Target, the putative flagellum biosynthesis repressor protein FlbT from Alphaproteobacteria (possibly one domain of it): MPLKLTLRRNEKILIGNAVLQNGDAKSEFVVLNHVPVLREKDMMTEEQADTVAKKIYYTILNMYVSPEQERSFHNFYFLLLKQMLVMPLGDEGLDLMMETSEHIIAGDHYKALKSCKKLIDYEAEVLSHGE

Starting binder, a nanobody: QVQLQESGGGLVQAGGSLRLSCAASGNIHSRSLMGWYRQAPGKEREFVAAIDYDGVTDYADSVKGRFTISRDNAKNTVYLQMNSLKPEDTAVYYCASGVGRYWGQGTQVTVSS

Backbone model:
Amino acid sequence: MPLKLTLRRNEKILIGNAVLQNGDAKSEFVVLNHVPVLREKDMMTEEQADTVAKKIYYTILNMYVSPEQERSFHNFYFLLLKQMLVMPLGDEGLDLMMETSEHIIAGDHYKALKSCKKLIDYEAEVLSHGE
Amino acid sequence: QVQLQESGGGLVQAGGSLRLSCAASGNIHSRSLMGWYRQAPGKEREFVAAIDYDGVTDYADSVKGRFTISRDNAKNTVYLQMNSLKPEDTAVYYCASGVGRYWGQGTQVTVSS
Repeated sequence: MPLKLTLRRNEKILIGNAVLQNGDAKSEFVVLNHVPVLREKDMMTEEQADTVAKKIYYTILNMYVSPEQERSFHNFYFLLLKQMLVMPLGDEGLDLMMETSEHIIAGDHYKALKSCKKLIDYEAEVLSHGE
Repeated sequence: QVQLQESGGGLVQAGGSLRLSCAASGNIHSRSLMGWYRQAPGKEREFVAAIDYDGVTDYADSVKGRFTISRDNAKNTVYLQMNSLKPEDTAVYYCASGVGRYWGQGTQVTVSS
């Protein structure tokens, strides 16, 4: 399906394996084929990934944008899952971890990123209760 | 960018030991996950071991009990102690960081029978 994108002035976006920065004015275009697309708000650097759930997100992001190297990212993903499993997560946290893993197994990394964002929010809520 | 430099490879007889080192330099994220992979001629690159900043480890079944990964966070260096080496361990060993984003050039390990 073609994807219509509107970019704000100077907004960054990932399309395929390229990071583009829009010019000094709003622009609009259509991505005609199926490639990875990631808005600036959904990007994450390794430095920004300072919690276990964020590190999982960063790992999935690399699977999404570098599919040729996906297998090496899976090993780090599994290490991070081990860390997440020892956290005091409730049923919601476990469900989100399972949903994220199911999307990765199915090769749908975009959906995995979406579910992992929910996991990040959940992790933040759990940690704020002073454990 | 992060740069990874492996060292400690070489030729060793079966049953022997080697210690590999991987020093990370450049724009280093001190909490990066680090790991070791290896690639034998004609085979796909395979996972060996990984370690996080807090020392949690994971190992491939084929090396469990023989290899030990460790890290020195002050030096941004990860180590792989390889004991009871077998000819099947012969490969180029690669260090990886950034959850698999950055790779070193590799160091050759050759185990003779």

The site on FlbT is mostly helical. It includes aromatic and aliphatic residues (Y58, F73, F76, L79, L80), polar ones (T59, N62, Q69, S72, N75, Q83) and charged ones (E46, K55, R71, K82). Residues are numbered sequentially along each chain, not by an antibody scheme.

Every structure and effect here comes from computational prediction, and no binding was measured. Each trial makes one or more swaps in the parent, the best nanobody so far. The first parent is the starting design, which has no reliable pose on the target.

## Trial 1

Q: What does V99->D in CDR3 do?

A: It is predicted to impair binding. A small hydrophobic side chain becomes an acid, but neither version docks reliably, so contacts cannot explain the loss.

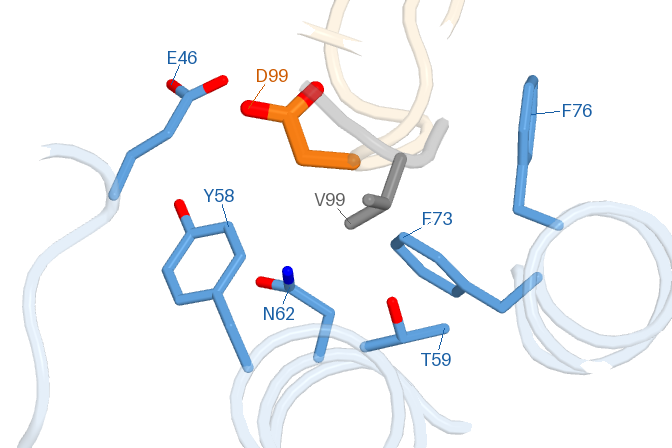
V99->D with target Y58, T59 and F76; in the close-ups, old side chains are gray, new ones orange and target residues blue. These views use one predicted model apiece and draw its polar contacts as dashes; the description keeps to bonds found in a majority of the models.

## Trial 2

Q: How does H29->Y/R31->E/G35->L/R101->S, in CDR1 and CDR3, fare?

A: The set is computed to be unfavorable. The binder loses two positive charges and gains a negative one, with no dependable pose to show whether that matters.

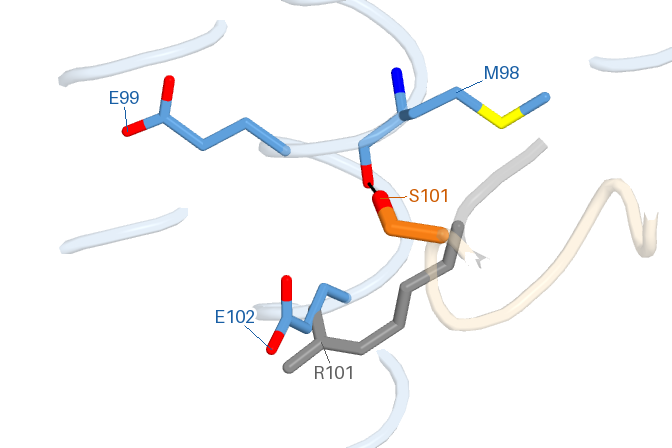
R101->S with target M98, E99 and E102, the old binder laid onto the new pose.

## Trial 3

Q: What about H29->Y/D52->R/V56->I/D58->E, in CDR1 and CDR2?

A: The modelled interface deteriorates. The charge reversal at binder position 52 is the sharpest chemical change, but docking stays uncertain and no swap can be singled out.

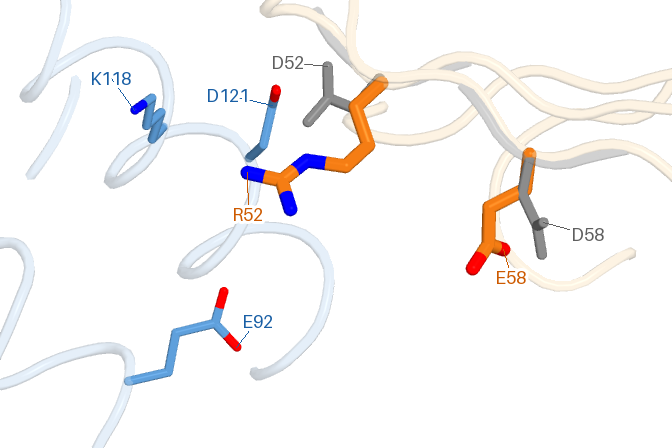
D52->R/D58->E with target E92, K118 and D121, the old binder laid onto the new pose.

## Trial 4

Q: What follows from H29->R in CDR1?

A: This swap is predicted to impair binding. Arginine adds length and positive charge without settling the pose, so the cause is unclear.

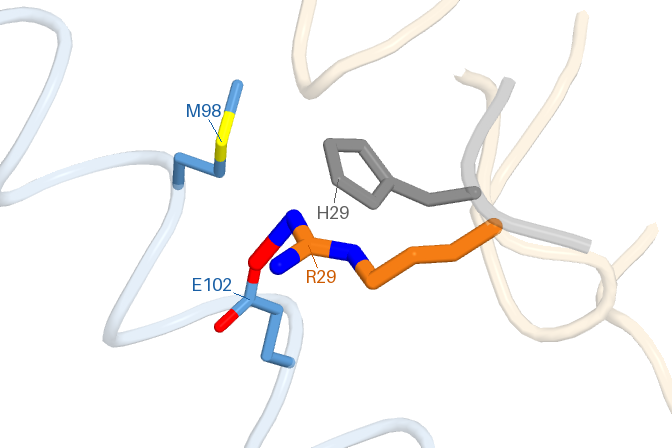
H29->R with target M98 and E102, the old binder laid onto the new pose.

## Trial 5

Q: And H29->S at the same position?

A: It is computed to be about neutral. Trading the ring for a small polar side chain still leaves the binder without a clear placement, and the parent stays.

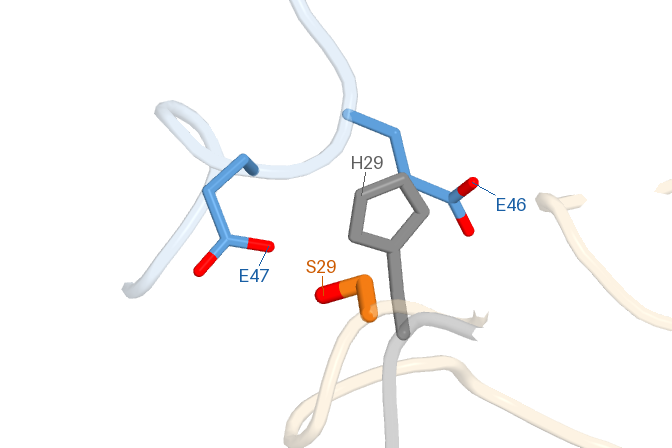
H29->S with target E46 and E47.

## Trial 6

Q: What does H29->R/R31->W/G35->Q/I51->T, in CDR1 and CDR2, do?

A: The combination is computed to be unfavorable. It includes the arginine that fared poorly alone, but without a trustworthy pose the loss cannot be apportioned.

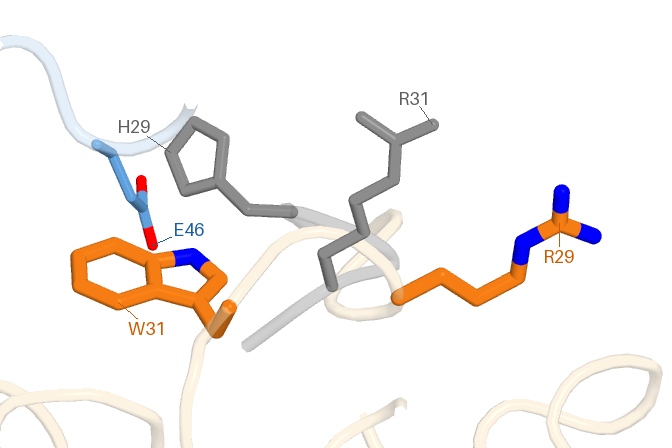
H29->R/R31->W with target E46, the old binder laid onto the new pose.

## Trial 7

Q: How does H29->S/L33->P/M34->R/D54->N, in CDR1 and CDR2, fare?

A: The modelled interface improves greatly, and this design becomes the parent. A defined pose appears, with binder P33 resting against target F76 and L80. Binder S29 grazes target E46, binder R34 grazes target F76, and binder N54 just reaches target Q83.

Proline's compact nonpolar ring suits that hydrophobic patch and may also stiffen CDR1. Still, no single swap can take the credit, and H29->S alone made little difference.

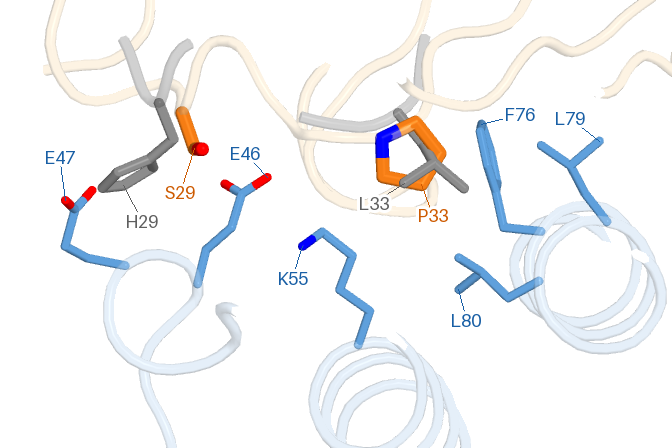
L33->P/H29->S with target E46, F76, L79 and L80.

## Trial 8

Q: What comes of P33->I/R34->M/N54->S/V99->F, across all three CDRs?

A: These swaps are predicted to impair binding severely. In the parent, binder P33 and V99 both press on target F76, and the valine also meets target Y58 and T59. The variant loses that pose. Larger side chains may crowd the patch, though the other swaps could contribute.

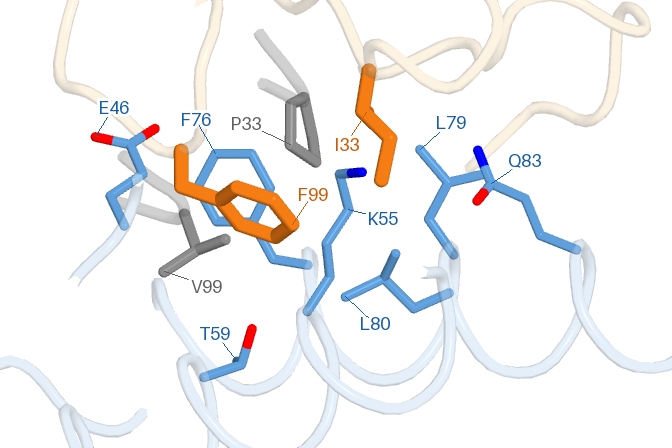
V99->F/P33->I with target T59, F76, L79 and L80.

## Trial 9

Q: What about I51->L/T57->Y/G100->S/Y102->F, in CDR2 and CDR3?

A: The modelled interface deteriorates sharply, leaving no reliable pose. The parent's T57 makes a backbone hydrogen bond to target K82, while its I51, G100 and Y102 touch the target only lightly. Tyrosine has the same backbone groups as threonine, so a shift in loop shape is plausible, but the responsible swap is unknown.

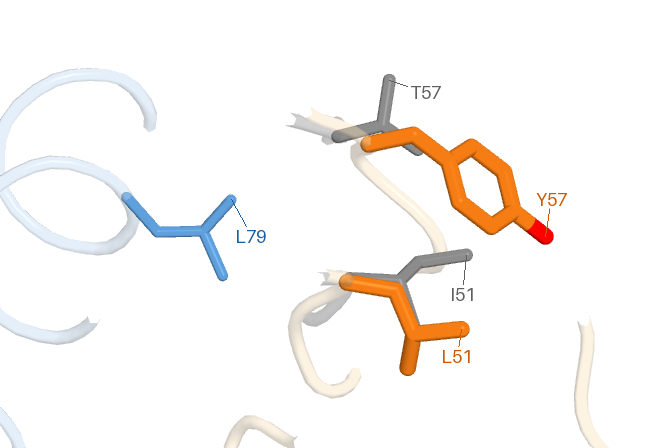
T57->Y/I51->L with target L79.

## Trial 10

Q: What does I51->T in CDR2 do?

A: The modelled interface is essentially unchanged, and the parent is kept. Isoleucine and threonine both skim target L79. So marginal a contact apparently tolerates a smaller, more polar side chain.

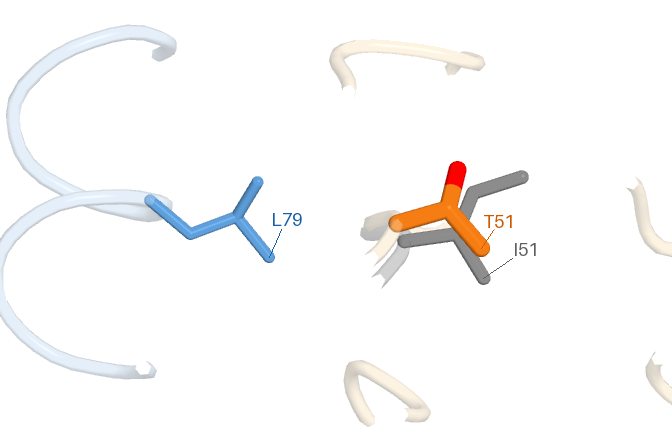
I51->T with target L79.

## Trial 11

Q: How does S29->G/G35->L/A50->L/V99->K, across all three CDRs, fare?

A: It is computed to be highly unfavorable, and the docking becomes uncertain. The parent's small G35 and A50 lie at the edge of target F76, where leucines may not fit. Lysine also puts a charge where binder V99 met aromatic rings. Either could hurt, and the trial does not separate them.

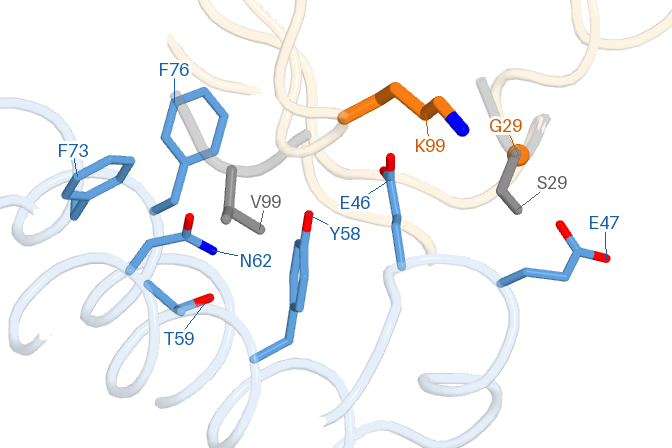
V99->K/S29->G with target E46, Y58, T59 and F76, the variant laid onto the parent's pose.

## Trial 12

Q: What follows from S29->H/R34->M/D58->T/V99->L, across all three CDRs?

A: The set is predicted to impair binding greatly, and no clear pose survives. Binder S29 and R34 revert to their starting identities, and binder D58, which brushed target L79 and K82, loses its charge. Leucine keeps position 99 hydrophobic but changes its shape. Any of these could be responsible.

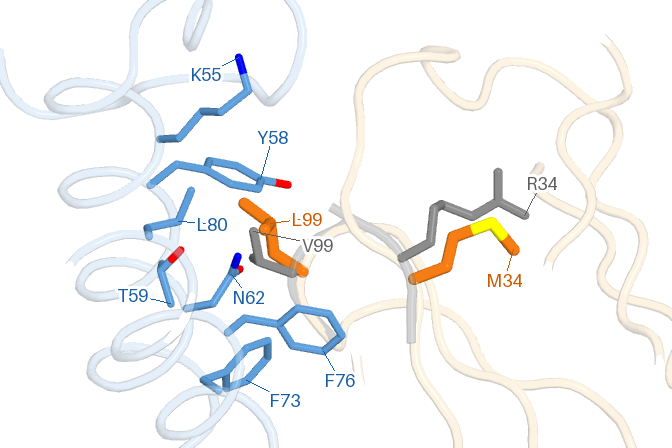
V99->L/R34->M with target Y58, T59, F76 and L80.

## Trial 13

Q: What does G100->D in CDR3 do?

A: The modelled interface deteriorates drastically. Binder G100 lies lightly against target S72, F73 and F76, and with aspartate the pose dissolves. A charged side chain probably fits poorly beside those rings, or the loop may need glycine's backbone freedom.

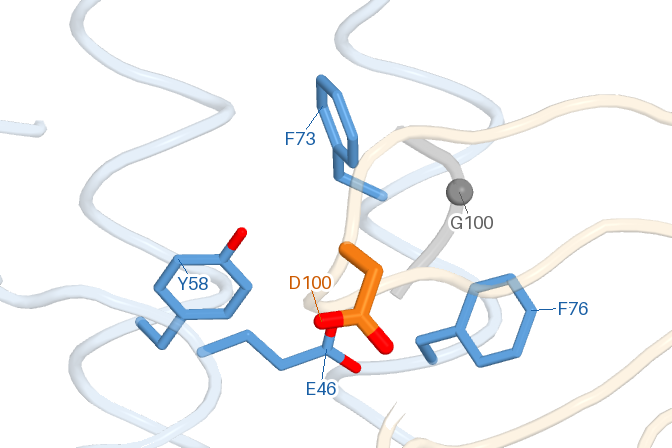
G100->D with target Y58, F73 and F76, the variant laid onto the parent's pose.

## Trial 14

Q: What about A96->Q in CDR3?

A: This swap is computed to be strongly unfavorable. The methyl group of binder A96 sits against target F76, whereas the glutamine variant has no dependable placement. A long polar side chain is likely too much for that space.

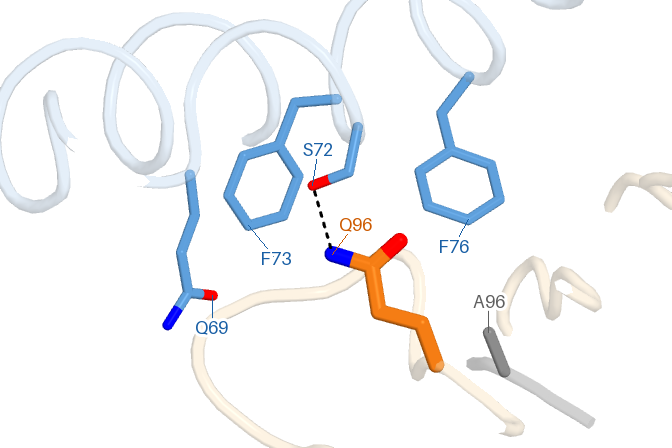
A96->Q with target S72, F73 and F76.

## Trial 15

Q: How does A50->G in CDR2 fare?

A: It is predicted to impair binding heavily. Binder A50 only grazes target F76 and L79, yet removing its methyl group costs the pose. Such faint contacts hardly explain the size of the loss, and glycine may also loosen the base of CDR2.

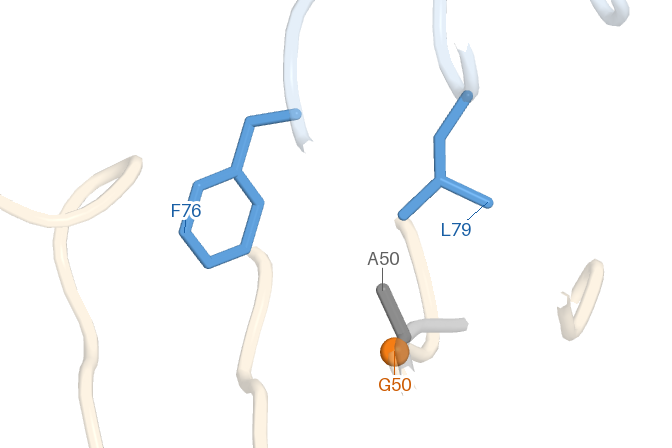
A50->G with target F76 and L79.

## Trial 16

Q: What comes of R31->E/P33->V/R34->F/V99->Y, in CDR1 and CDR3?

A: The modelled interface deteriorates badly and loses its defined pose. Binder R31 lay near target K55, so glutamate might seem a good partner, but any benefit is hidden. The other swaps all alter residues touching target F76, and two add aromatic bulk that may crowd it.

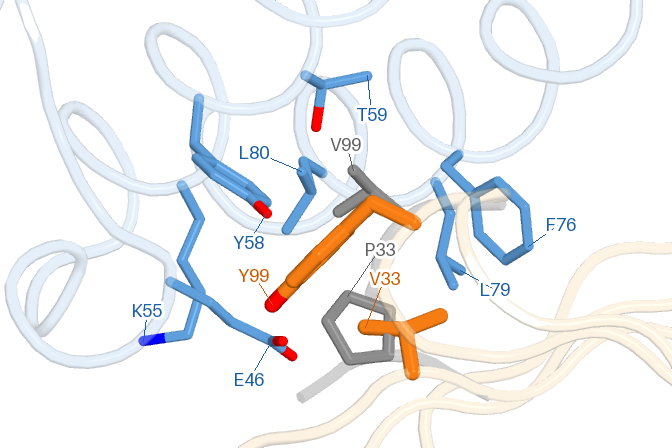
V99->Y/P33->V with target Y58, T59, F76 and L80.

## Trial 17

Q: What does N54->Y in CDR2 do?

A: It is computed to be very unfavorable. Binder N54 has only a glancing contact with target Q83, and the tyrosine variant no longer docks reliably. That contact alone explains little, though a large ring may disturb the loop's turn or its approach to the helix.

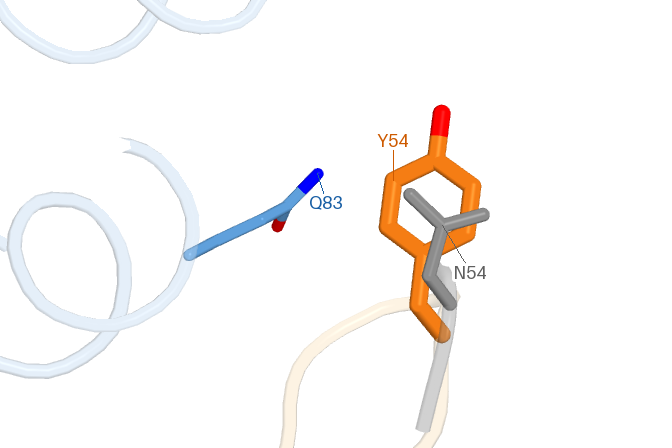
N54->Y with target Q83.

## Trial 18

Q: What does D52->T in CDR2 do?

A: It is predicted to improve binding greatly, and the swap is kept. Binder D52 already lay against target L79 and Q83. Threonine preserves that packing and adds a hydrogen bond to Q83. Its chemistry plausibly suits both neighbors, offering a hydroxyl for the glutamine and a methyl for the leucine while removing a charge from beside a hydrophobic surface.

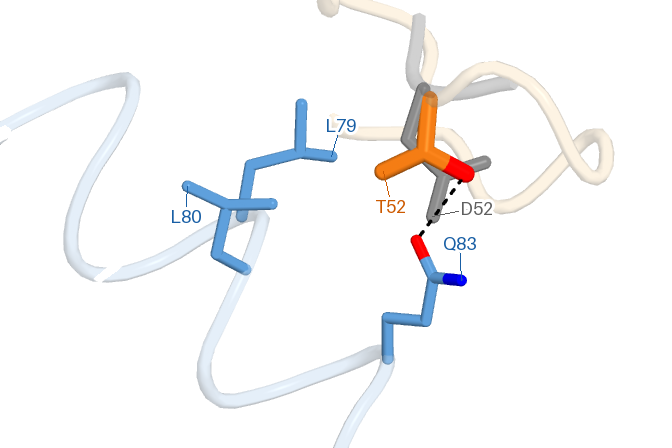
D52->T with target L79, L80 and Q83.

## The resulting design

The best design overall carries H29->S/L33->P/M34->R/D52->T/D54->N: QVQLQESGGGLVQAGGSLRLSCAASGNISSRSPRGWYRQAPGKEREFVAAITYNGVTDYADSVKGRFTISRDNAKNTVYLQMNSLKPEDTAVYYCASGVGRYWGQGTQVTVSS

It is predicted to bind far better than the starting nanobody, with moderate confidence in the modelled interface.

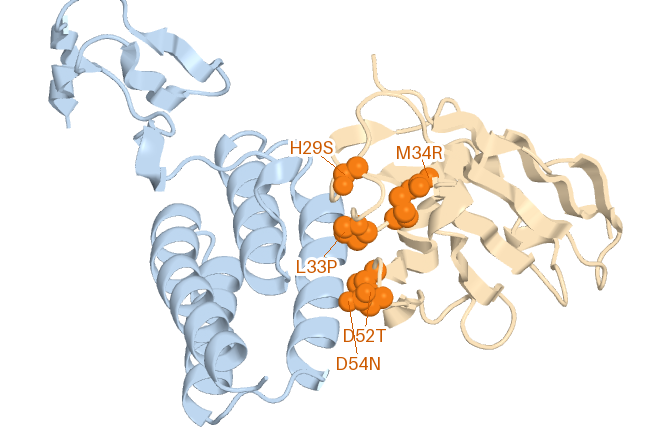
The whole final complex, with the target pale blue, the binder pale orange and side chains that differ from the start as orange spheres.

## What FlbT wants from a binder

The predictions favor compact nonpolar side chains around target F76. Binder P33, A96 and V99 all meet this ring, with the proline extending to target L80 and the valine to target Y58 and T59. Nearby, they favor keeping binder A50 and G100.

Beside target L79 and Q83, the favored residue at binder position 52 is threonine, small, neutral and able to hydrogen-bond. Binder V56 rests on target K82 and Q83, and the backbone of binder T57 bonds to that lysine.

Other modelled contacts were never tested individually. Binder S32 hydrogen-bonds to target E46, and binder R101 bonds to target Y58 and N62 while lying against F73. The framework takes part too: binder Y37 hydrogen-bonds to target N75 and the S72 backbone, binder F47 and W103 cover target N75 and S72 respectively, and binder E44 forms a salt bridge with target R71.

The predictions argue against a long polar residue at binder position 96, an acid at 100, glycine at 50 and a large aromatic at 54. Every variant replacing binder V99 also fared worse, though most carried other swaps. A light contact is no guarantee of tolerance: binder position 51 accepts threonine, but single swaps at the equally faint contacts of positions 50, 54 and 100 all lose the modelled pose.